# Side-chain changes in a minibinder against a lipocalin-like domain-containing protein

A loop tryptophan marked the binding site on the target, a lipocalin-like domain-containing protein, offering a broad nonpolar face in a region rich in acidic side chains and exposed backbone. All structures and binding outcomes here were computed, not measured in a laboratory.

Target sequence: MKFTGTVWFLVSLGWAGSAAAADPFYIGRWTFTAATVAPWADPHRKPDDAERARLMGKAVVFKAGEISGPRPFACTKPQYKVTDYGPDMIFQGAFDEMRRTDKKADPKALATSLGLSGARIRTLETGCEIDVHFVDDTTAEVGLNNYVYTLKKL

Starting binder sequence: MKTIILEYNGREYTADKNIRLKAYIGGRLNVRVDLTSVDDPDFPANVHLSAFREDGELKYRHIGDPELFELVVDELLDEIDDIVEERFDEYDNN

Predicted starting complex, target first:
């Protein structure tokens, strides 16, 4: 009786999942560079100049575990989600809300006038109070009270 | 703790402790309610409400789906009212 043994050498080359993924495009330091009186601003109320002055030039820093910056942009436990909004949904639906009292309001035209073009506007939901609408990977817009603020990534 | 179960679009949803305020837009305080599908986590839903005062009374308007808005308001109005009133008091900060 011949006994033939085969030695199987199993080298388990598990792919070590320690390769660092590149940071999401929104992670980093963003600076308030512009403020525009929003299309939804109440024409019978003056915009808050103190708010604008407080924010302009400040930074918002997006990290995986926190957002630092001036109020209300800070967030201690963000839950980020990148999704697409239609023009009727950006700025918390402010353009769609305008249509209830101004039937000539057109959310797509209003968004385009702010540099947010197309049927799909890339939006970061932070899990806190602020949504961020991207013009491109380095230019974003946020609504607060009666302003649209522009953020630039450094 | 209140657990609310809603039926919408053939699915059951819960809204436990998922009421969030958004920053003010145009003198309106926005409320987001996130809904979790009980049986299918791949089908979340949410509703957005615009809160404002009209003639001294607190009012809400839906943003988006009016059917889902009505379901959420029917179940959560008291909780939403409490959160919104507190933030309006902060906004009016004398």
């Amino acid at each position: 009786m011949k006994f033939t043994g085969t030695v199987w050498f199993l080298v388990s080359l598990g792919w070590a999942g320690s390769a660092a993924a590149a940071d999401p495009f929104y992670i980093g330091r963003w600076t308030f560079t512009a403020a525009t009186v929003a299309p939804w601003a109440d024409p019978h109320r003056k915009p808050d100049d103190a708010e604008r002055a407080r924010l302009m030039g400040k930074a918002v820093v997006f990290k995986a575990g926190e957002i630092s910056g001036p109020r209300p942009f800070a967030c201690t436990k963000p839950q980020y989600k990148v999704t697409d909004y239609g023009p009727d949904m950006i700025f918390q639906g402010a353009f769609d809300e305008m249509r209830r009292t101004d039937k000539k309001a057109d959310p797509k035209a209003l968004a385009t006038s702010l540099g947010l073009s197309g049927a799909r506007i890339r939006t970061l939901e932070t899990g806190c109070e602020i949504d961020v609408h991207f013009v491109d990977d380095t230019t974003a817009e946020v609504g607060l009270n009666n302003y649209v603020y522009t953020l630039k990534k450094l | 703790m209140k657990t609310i179960i809603l039926e919408y679009n053939g699915r059951e949803y819960t809204a436990d402790k998922n009421i969030r305020l958004k920053a003010y837009i145009g003198g309106r305080l926005n409320v987001r309610v996130d809904l979790t599908s009980v049986d299918d986590p791949d089908f979340p839903a949410n509703v957005h409400l615009s809160a404002f005062r009209e003639d001294g009374e607190l009012k809400y308007r839906h943003i988006g789906d009016p059917e889902l808005f009505e379901l959420v308001v029917d179940e959560l109005l008291d909780e939403i009212d409490d959160i919104v009133e507190e933030r309006f008091d902060e906004y009016d900060n004398n």

In the starting model, the binder loop from Ala23 to Gly26 formed backbone hydrogen bonds with target Glu129 and Asn145 and set Ile25 against that tryptophan, Trp40. Binder arginines paired with target Glu97, Glu125 and Glu129. Each mutant was built from the best binder so far, the incumbent, and compared with it.

## 1. Glycine 26 to serine, histidine 62 to glutamate

Binder Gly26 and His62 used their backbones to hydrogen-bond with target Asn145 and Arg100, respectively. When these changes were introduced, predicted binding weakened. No reliable arrangement of the complex emerged. Serine may have strained the loop, or glutamate may have been repelled by nearby target acids.

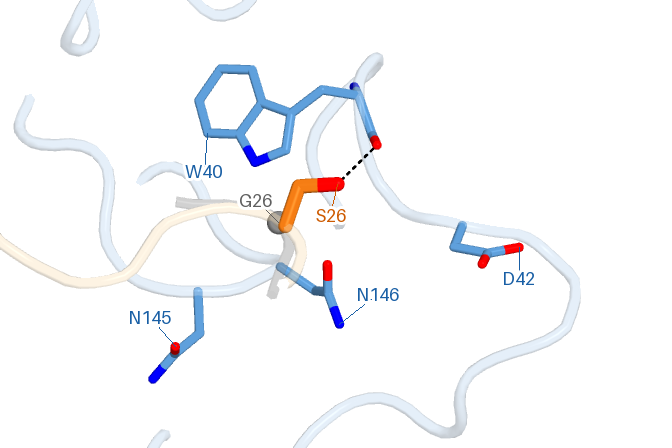
Glycine 26 to serine near target Trp40 and Asn145, with the old side chain in gray, the new one in orange and target residues in blue. In every panel, a dashed line is a polar contact in that particular model; only those that persist from model to model count as bonds in the text.

## 2. Alanine 23 to glutamate, isoleucine 25 to valine, serine 50 to threonine

The backbone of binder Ala23 bonded to target Gln92 and Glu129, Ile25 lay against target Trp40, Gln92 and Gly143, and Ser50 had no consistent partner. The computed verdict was a loss. The binder's placement became uncertain. A new acid beside target Glu129 and a smaller group against Trp40 were both plausible costs.

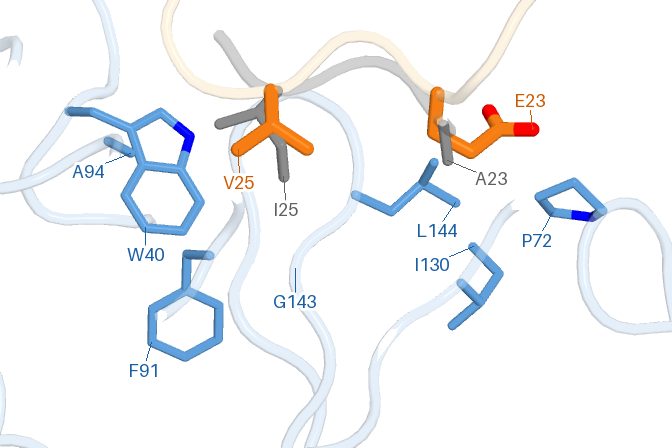
Isoleucine 25 to valine and alanine 23 to glutamate, with target Trp40, Pro72 and Ile130.

## 3. Arginine 20 to lysine, alanine 23 to asparagine, histidine 62 to aspartate

Binder Arg20 hydrogen-bonded to the backbone of target Gly127, while the Ala23 backbone held target Gln92 and Glu129 and the His62 backbone held target Arg100. In this mutant, the interaction was predicted to be disfavoured. No contacts could be assigned with confidence. Asparagine may have crowded the backbone pairing, although either other change could have been responsible.

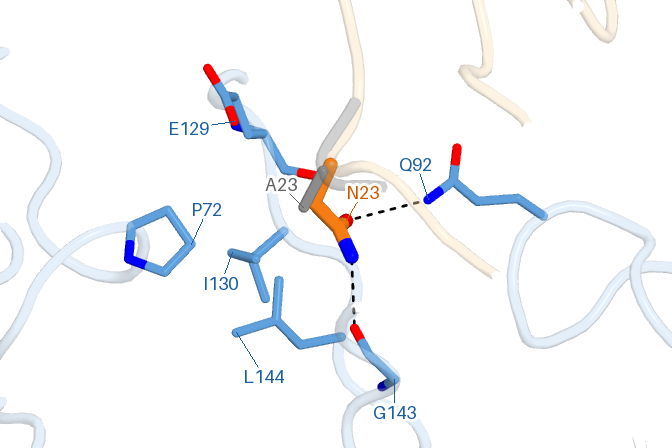
Alanine 23 to asparagine among target Pro72, Gln92, Glu129 and Ile130.

## 4. Alanine 23 to glycine, isoleucine 63 to leucine

Binder Ala23 linked target Gln92 and Glu129, and Ile63 rested on target Met89 and Gly93. With both replaced, predicted binding stayed about the same, and the incumbent was kept. Gly23 retained only the Glu129 bond, Leu63 touched target Glu97 instead, and binder Lys22 lost its packing against target Gln92 and Glu129. The Glu129 bond required no side chain, which may explain why glycine was tolerated.

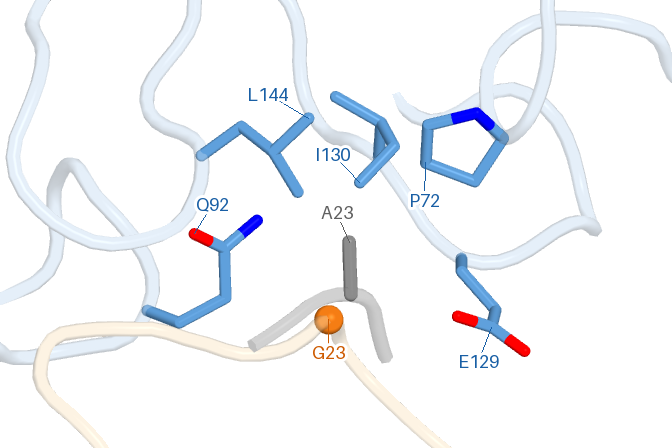
Alanine 23 to glycine beside target Pro72, Gln92 and Glu129.

## 5. Arginine 61 to lysine, histidine 62 to asparagine

Binder Arg61 formed a salt bridge with target Glu97 and lay against the like-charged target Arg100, which also bonded to the backbone of binder His62. The pair was assessed as a predicted loss. The complex was too uncertain to interpret directly. Lysine preserved the charge but lacked arginine's flat guanidinium group, which may have mattered for contacting both target residues.

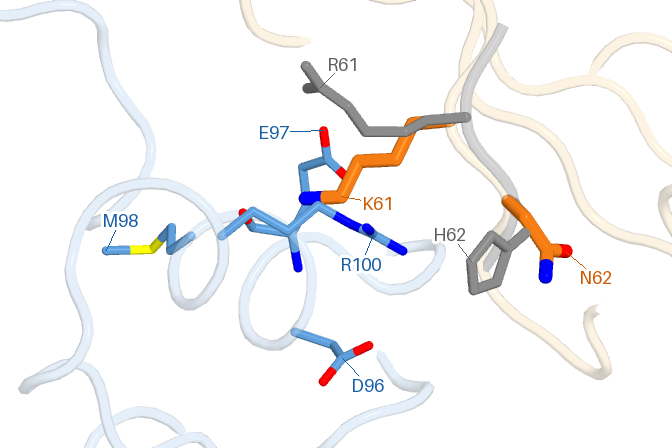
Arginine 61 to lysine and histidine 62 to asparagine, overlaid on the earlier design's pose, with target Asp96, Glu97 and Arg100.

## 6. Lysine 22 to histidine, isoleucine 25 to threonine

Binder Lys22 lay along target Gln92 and Glu129 and paired with Asp131, while Ile25 touched target Trp40, Gln92 and Gly143. The modelled interaction was essentially unaffected, so neither change was retained. His22 touched target Glu129 and bonded to the Cys128 backbone, and Thr25 kept only the Trp40 contact. Binder Ala23 lost its bond to target Gln92, but a new salt bridge from binder Arg32 to target Asp131 may have offset the losses.

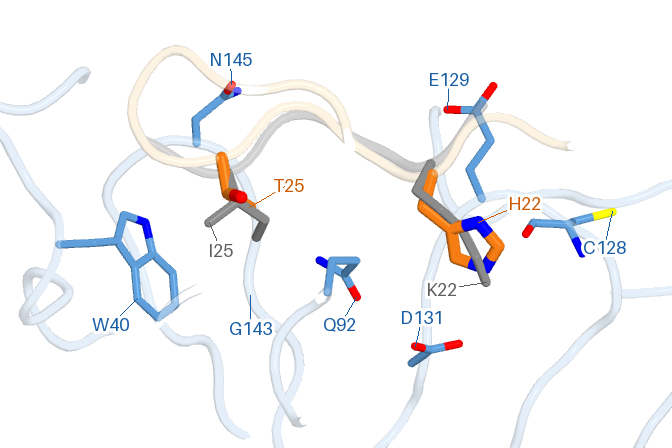
Isoleucine 25 to threonine and lysine 22 to histidine, with target Trp40, Cys128, Glu129 and Asp131.

## 7. Isoleucine 25 to phenylalanine, asparagine 30 to leucine, arginine 32 to valine

Binder Ile25 sat against target Trp40; on the binder's fourth strand, Asn30 touched target Gln92 and Arg32 paired with target Glu125. Introducing all three changes weakened predicted binding. The binder found no dependable position. Phenylalanine may have been too bulky, and valine could not have maintained the salt bridge.

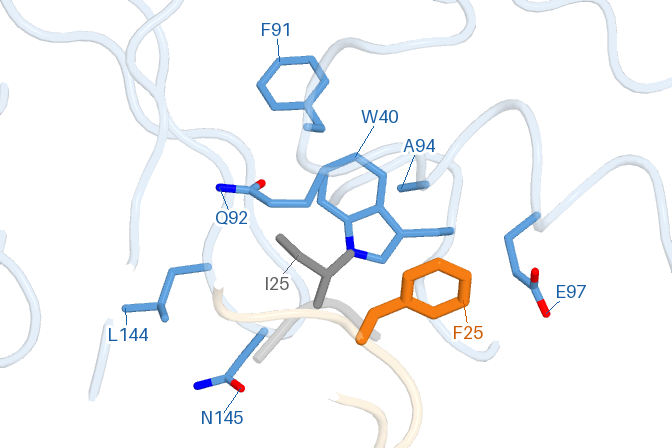
Isoleucine 25 to phenylalanine near target Trp40, Phe91 and Gln92.

## 8. Tyrosine 24 to serine, glycine 26 to methionine

Both binder loop residues made main-chain hydrogen bonds with target Asn145. The computed verdict was neutral, and the incumbent stood. Both bonds survived, Ser24 added a side-chain bond to Asn145, and Met26 reached target Trp40, Ala94 and Glu97. Glycine was therefore not indispensable, but the contacts did not explain the lack of a gain.

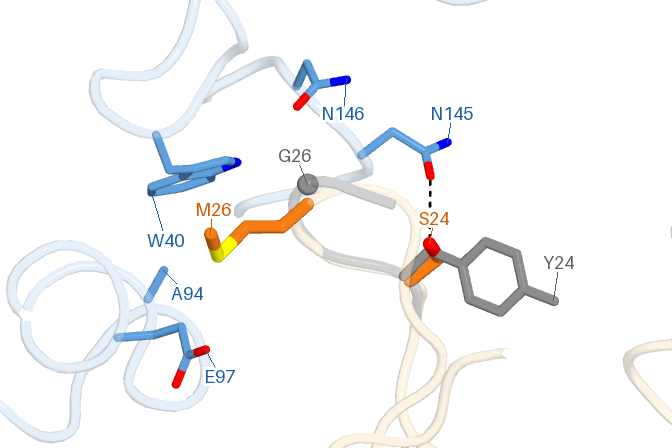
Glycine 26 to methionine and tyrosine 24 to serine, with target Trp40, Ala94, Glu97 and Asn145.

## 9. Arginine 20 to tyrosine, glycine 26 to serine

Binder Arg20 and Gly26 bonded to the target backbone at Gly127 and Asn145, respectively. Under these changes, the predicted interaction was disfavoured. No trustworthy geometry was obtained. Serine 26 and removal of Arg20 had each appeared in an earlier unsuccessful mutant, but never alone, so the cause remained open.

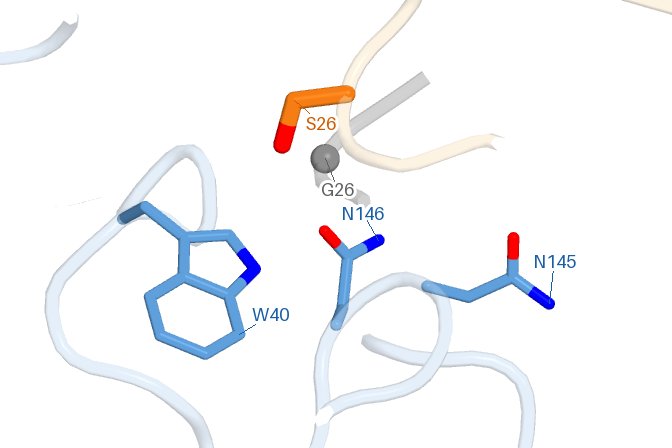
Glycine 26 to serine beside target Trp40, Asn145 and Asn146.

## 10. Asparagine 30 to threonine

Binder Asn30, on the fourth strand, rested against target Gln92. With threonine in its place, predicted binding improved, and this mutant became the incumbent. Thr30 kept the packing and added a hydrogen bond to Gln92. That bond probably contributed, as may the preference of beta-branched threonine for strands.

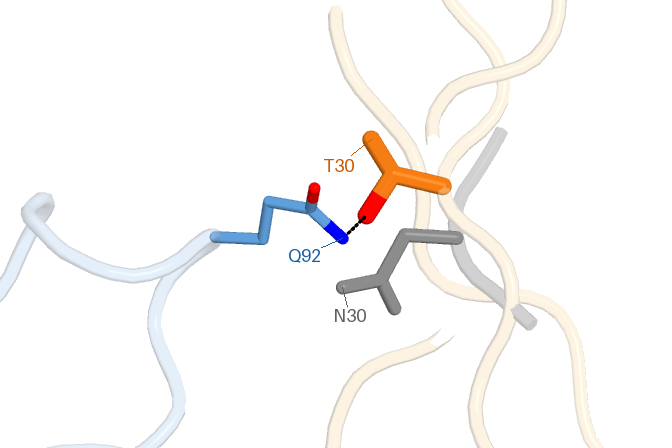
Asparagine 30 to threonine next to target Gln92.

## 11. Lysine 22 to phenylalanine, tyrosine 24 to lysine

Binder Lys22, on the third strand, touched target Gln92 and Glu129 and formed a salt bridge with Asp131; Tyr24 paired through its backbone with target Asn145. The computed verdict was a large gain, and both changes were carried forward.

Phe22 lay against target Gln92 and Glu129 without the salt bridge, and Lys24 kept the backbone bond. Binder Ala23 and Thr30 lost their hydrogen bonds to Gln92, so the contacts alone did not account for the gain. A rigid ring may have fitted better than a flexible lysine, or Lys24 may have suited the acidic surface.

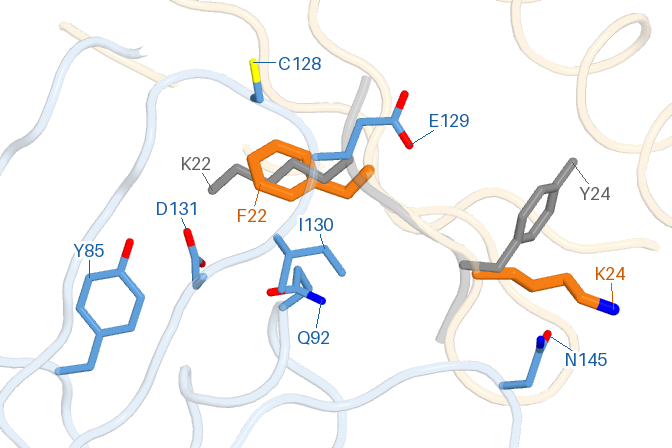
Lysine 22 to phenylalanine and tyrosine 24 to lysine, with target Gln92, Glu129, Asp131 and Asn145.

## 12. Alanine 23 to glutamine

Binder Ala23 now touched target Pro72 while bonding to the Glu129 backbone. With glutamine there, the modelled interaction was disfavoured. Gln23 nevertheless kept those contacts and added packing against target Glu129 and Leu144 and hydrogen bonds to Gln92 and Glu129. Confining a longer polar side chain may have cost more than these contacts returned, consistent with the earlier glutamate, asparagine and glycine mutants.

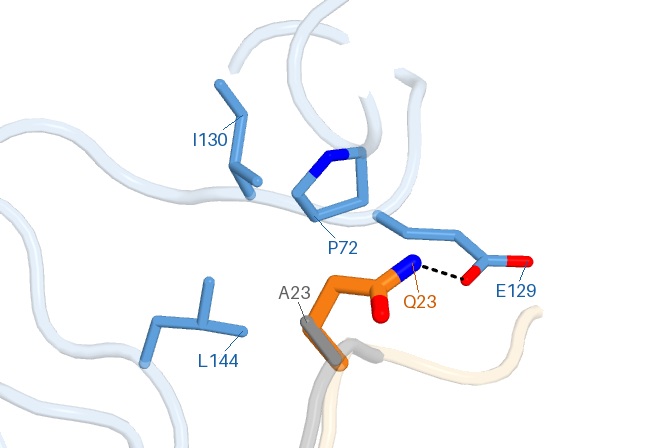
Alanine 23 to glutamine among target Pro72, Glu129, Ile130 and Leu144.

## 13. Aspartate 16 to asparagine

Binder Asp16 occupied a loop with no persistent target contact. When its charge was removed, predicted binding stayed about the same, and the change was dropped. Binder Arg32 gained a hydrogen bond to target Tyr85, but Asn16 remained outside the interface, which probably explained the indifference.

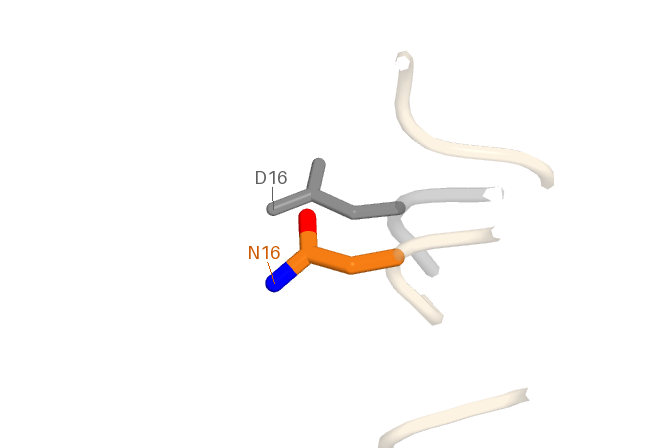
Aspartate 16 to asparagine, with no target residue near enough to draw.

## 14. Phenylalanine 22 to lysine, glycine 26 to tyrosine

Binder Phe22 covered target Gln92 and Glu129, and Gly26 bonded to target Asn145. The combination was a predicted loss. Lys22 recovered its salt bridge with target Asp131, but Tyr26 lost the Asn145 bond and instead met target Asp42, Arg45 and Asn146. Binder Ala23 also left target Pro72. Tyrosine may have displaced the loop, though its effect could not be separated from removal of Phe22.

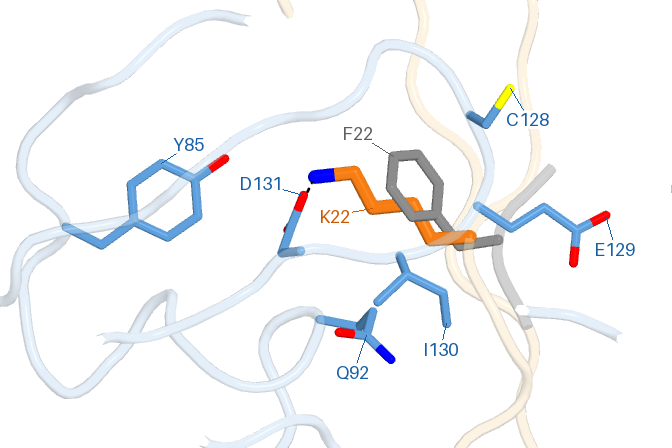
Phenylalanine 22 to lysine near target Gln92, Glu129 and Asp131.

## 15. Phenylalanine 22 to arginine, serine 50 to alanine

Binder Phe22 lay on target Gln92 and Glu129, while Ser50 only grazed target Glu97. The predicted interaction was largely unaffected, and the incumbent remained. Arg22 touched Gln92, bonded to the Glu129 backbone and paired with target Asp131; Ala50 made no lasting contact. Binder Ala23 and Thr30 regained their bonds to Gln92, suggesting that polar contacts could substitute for the ring.

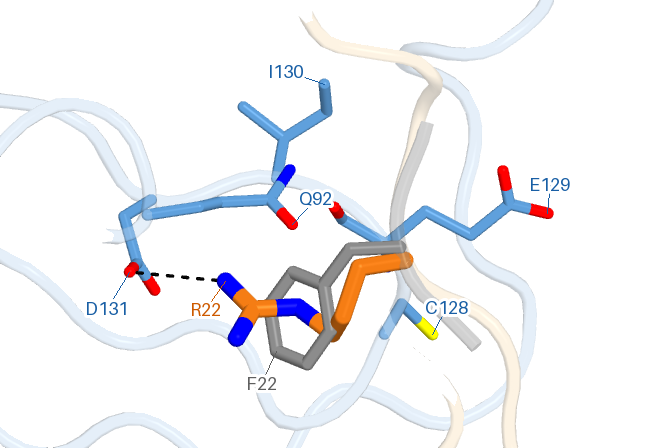
Phenylalanine 22 to arginine near target Gln92, Glu129 and Asp131.

## 16. Leucine 6 to valine, threonine 14 to isoleucine, asparagine 46 to lysine

These binder residues, on the first, second and fifth strands, had no stable target contacts. When all three were changed, predicted binding improved, giving a new incumbent. Val6 and Ile14 stayed out of the interface, whereas Lys46 formed a salt bridge with target Glu125 and a hydrogen bond with Tyr85, despite the nearby positive charge of target Lys81. Binder Arg32 also bonded to Tyr85, and Ile63 gained packing against target Gly93 and Asp96. Lys46 offered a plausible explanation, but no mutant isolated it.

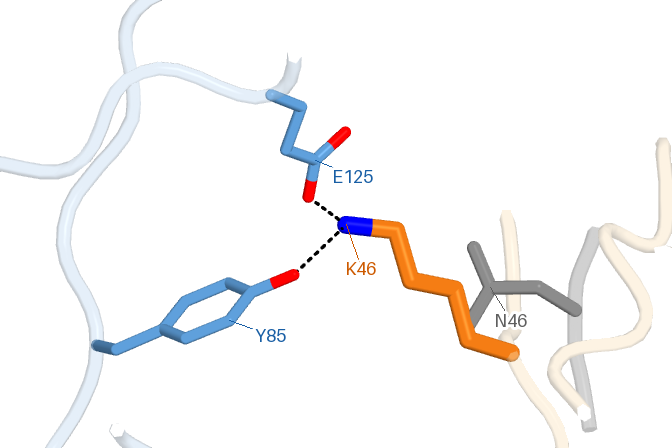
Asparagine 46 to lysine with target Tyr85 and Glu125.

## The final design

Mutant 16 was the best overall, with a confidently modelled interface and far better predicted binding than the start. It carried the new residues Val6, Ile14, Phe22, Lys24, Thr30 and Lys46.

Final binder sequence: MKTIIVEYNGREYIADKNIRLFAKIGGRLTVRVDLTSVDDPDFPAKVHLSAFREDGELKYRHIGDPELFELVVDELLDEIDDIVEERFDEYDNN

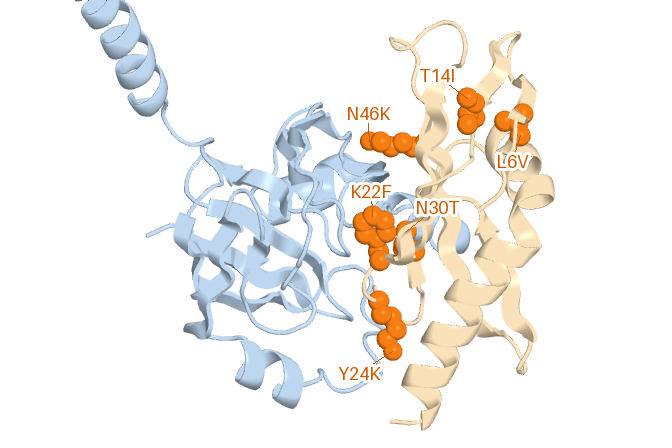
The whole final complex, with the target in pale blue, the binder in pale orange and side chains that differ from the start as orange spheres.

## What the predictions favoured

The predictions favoured a binder loop at positions 23 to 26 whose backbone paired with target Glu129 and Asn145. A small side chain suited position 23, and isoleucine at 25 suited target Trp40. Phenylalanine 22 together with lysine 24 gave the largest predicted gain, although arginine at 22 performed comparably alongside alanine 50. Threonine at 30, facing target Gln92, was the only improvement traced to a single change.

Around this core, the best design matched target acids with positive binder residues: Arg28 and Arg61 with Glu97, Arg32 and Lys46 with Glu125, Arg32 also with Asp131, and Arg87 with Glu129. Binder Ile63 supplied nonpolar packing against target Met89.

The clearest feature to avoid was a larger polar side chain at binder position 23. Serine or tyrosine at 26, valine or phenylalanine at 25, and replacement of Arg20, Arg32, Arg61 or His62 also accompanied weaker predicted binding, but only in combined changes, so these remained tentative cautions.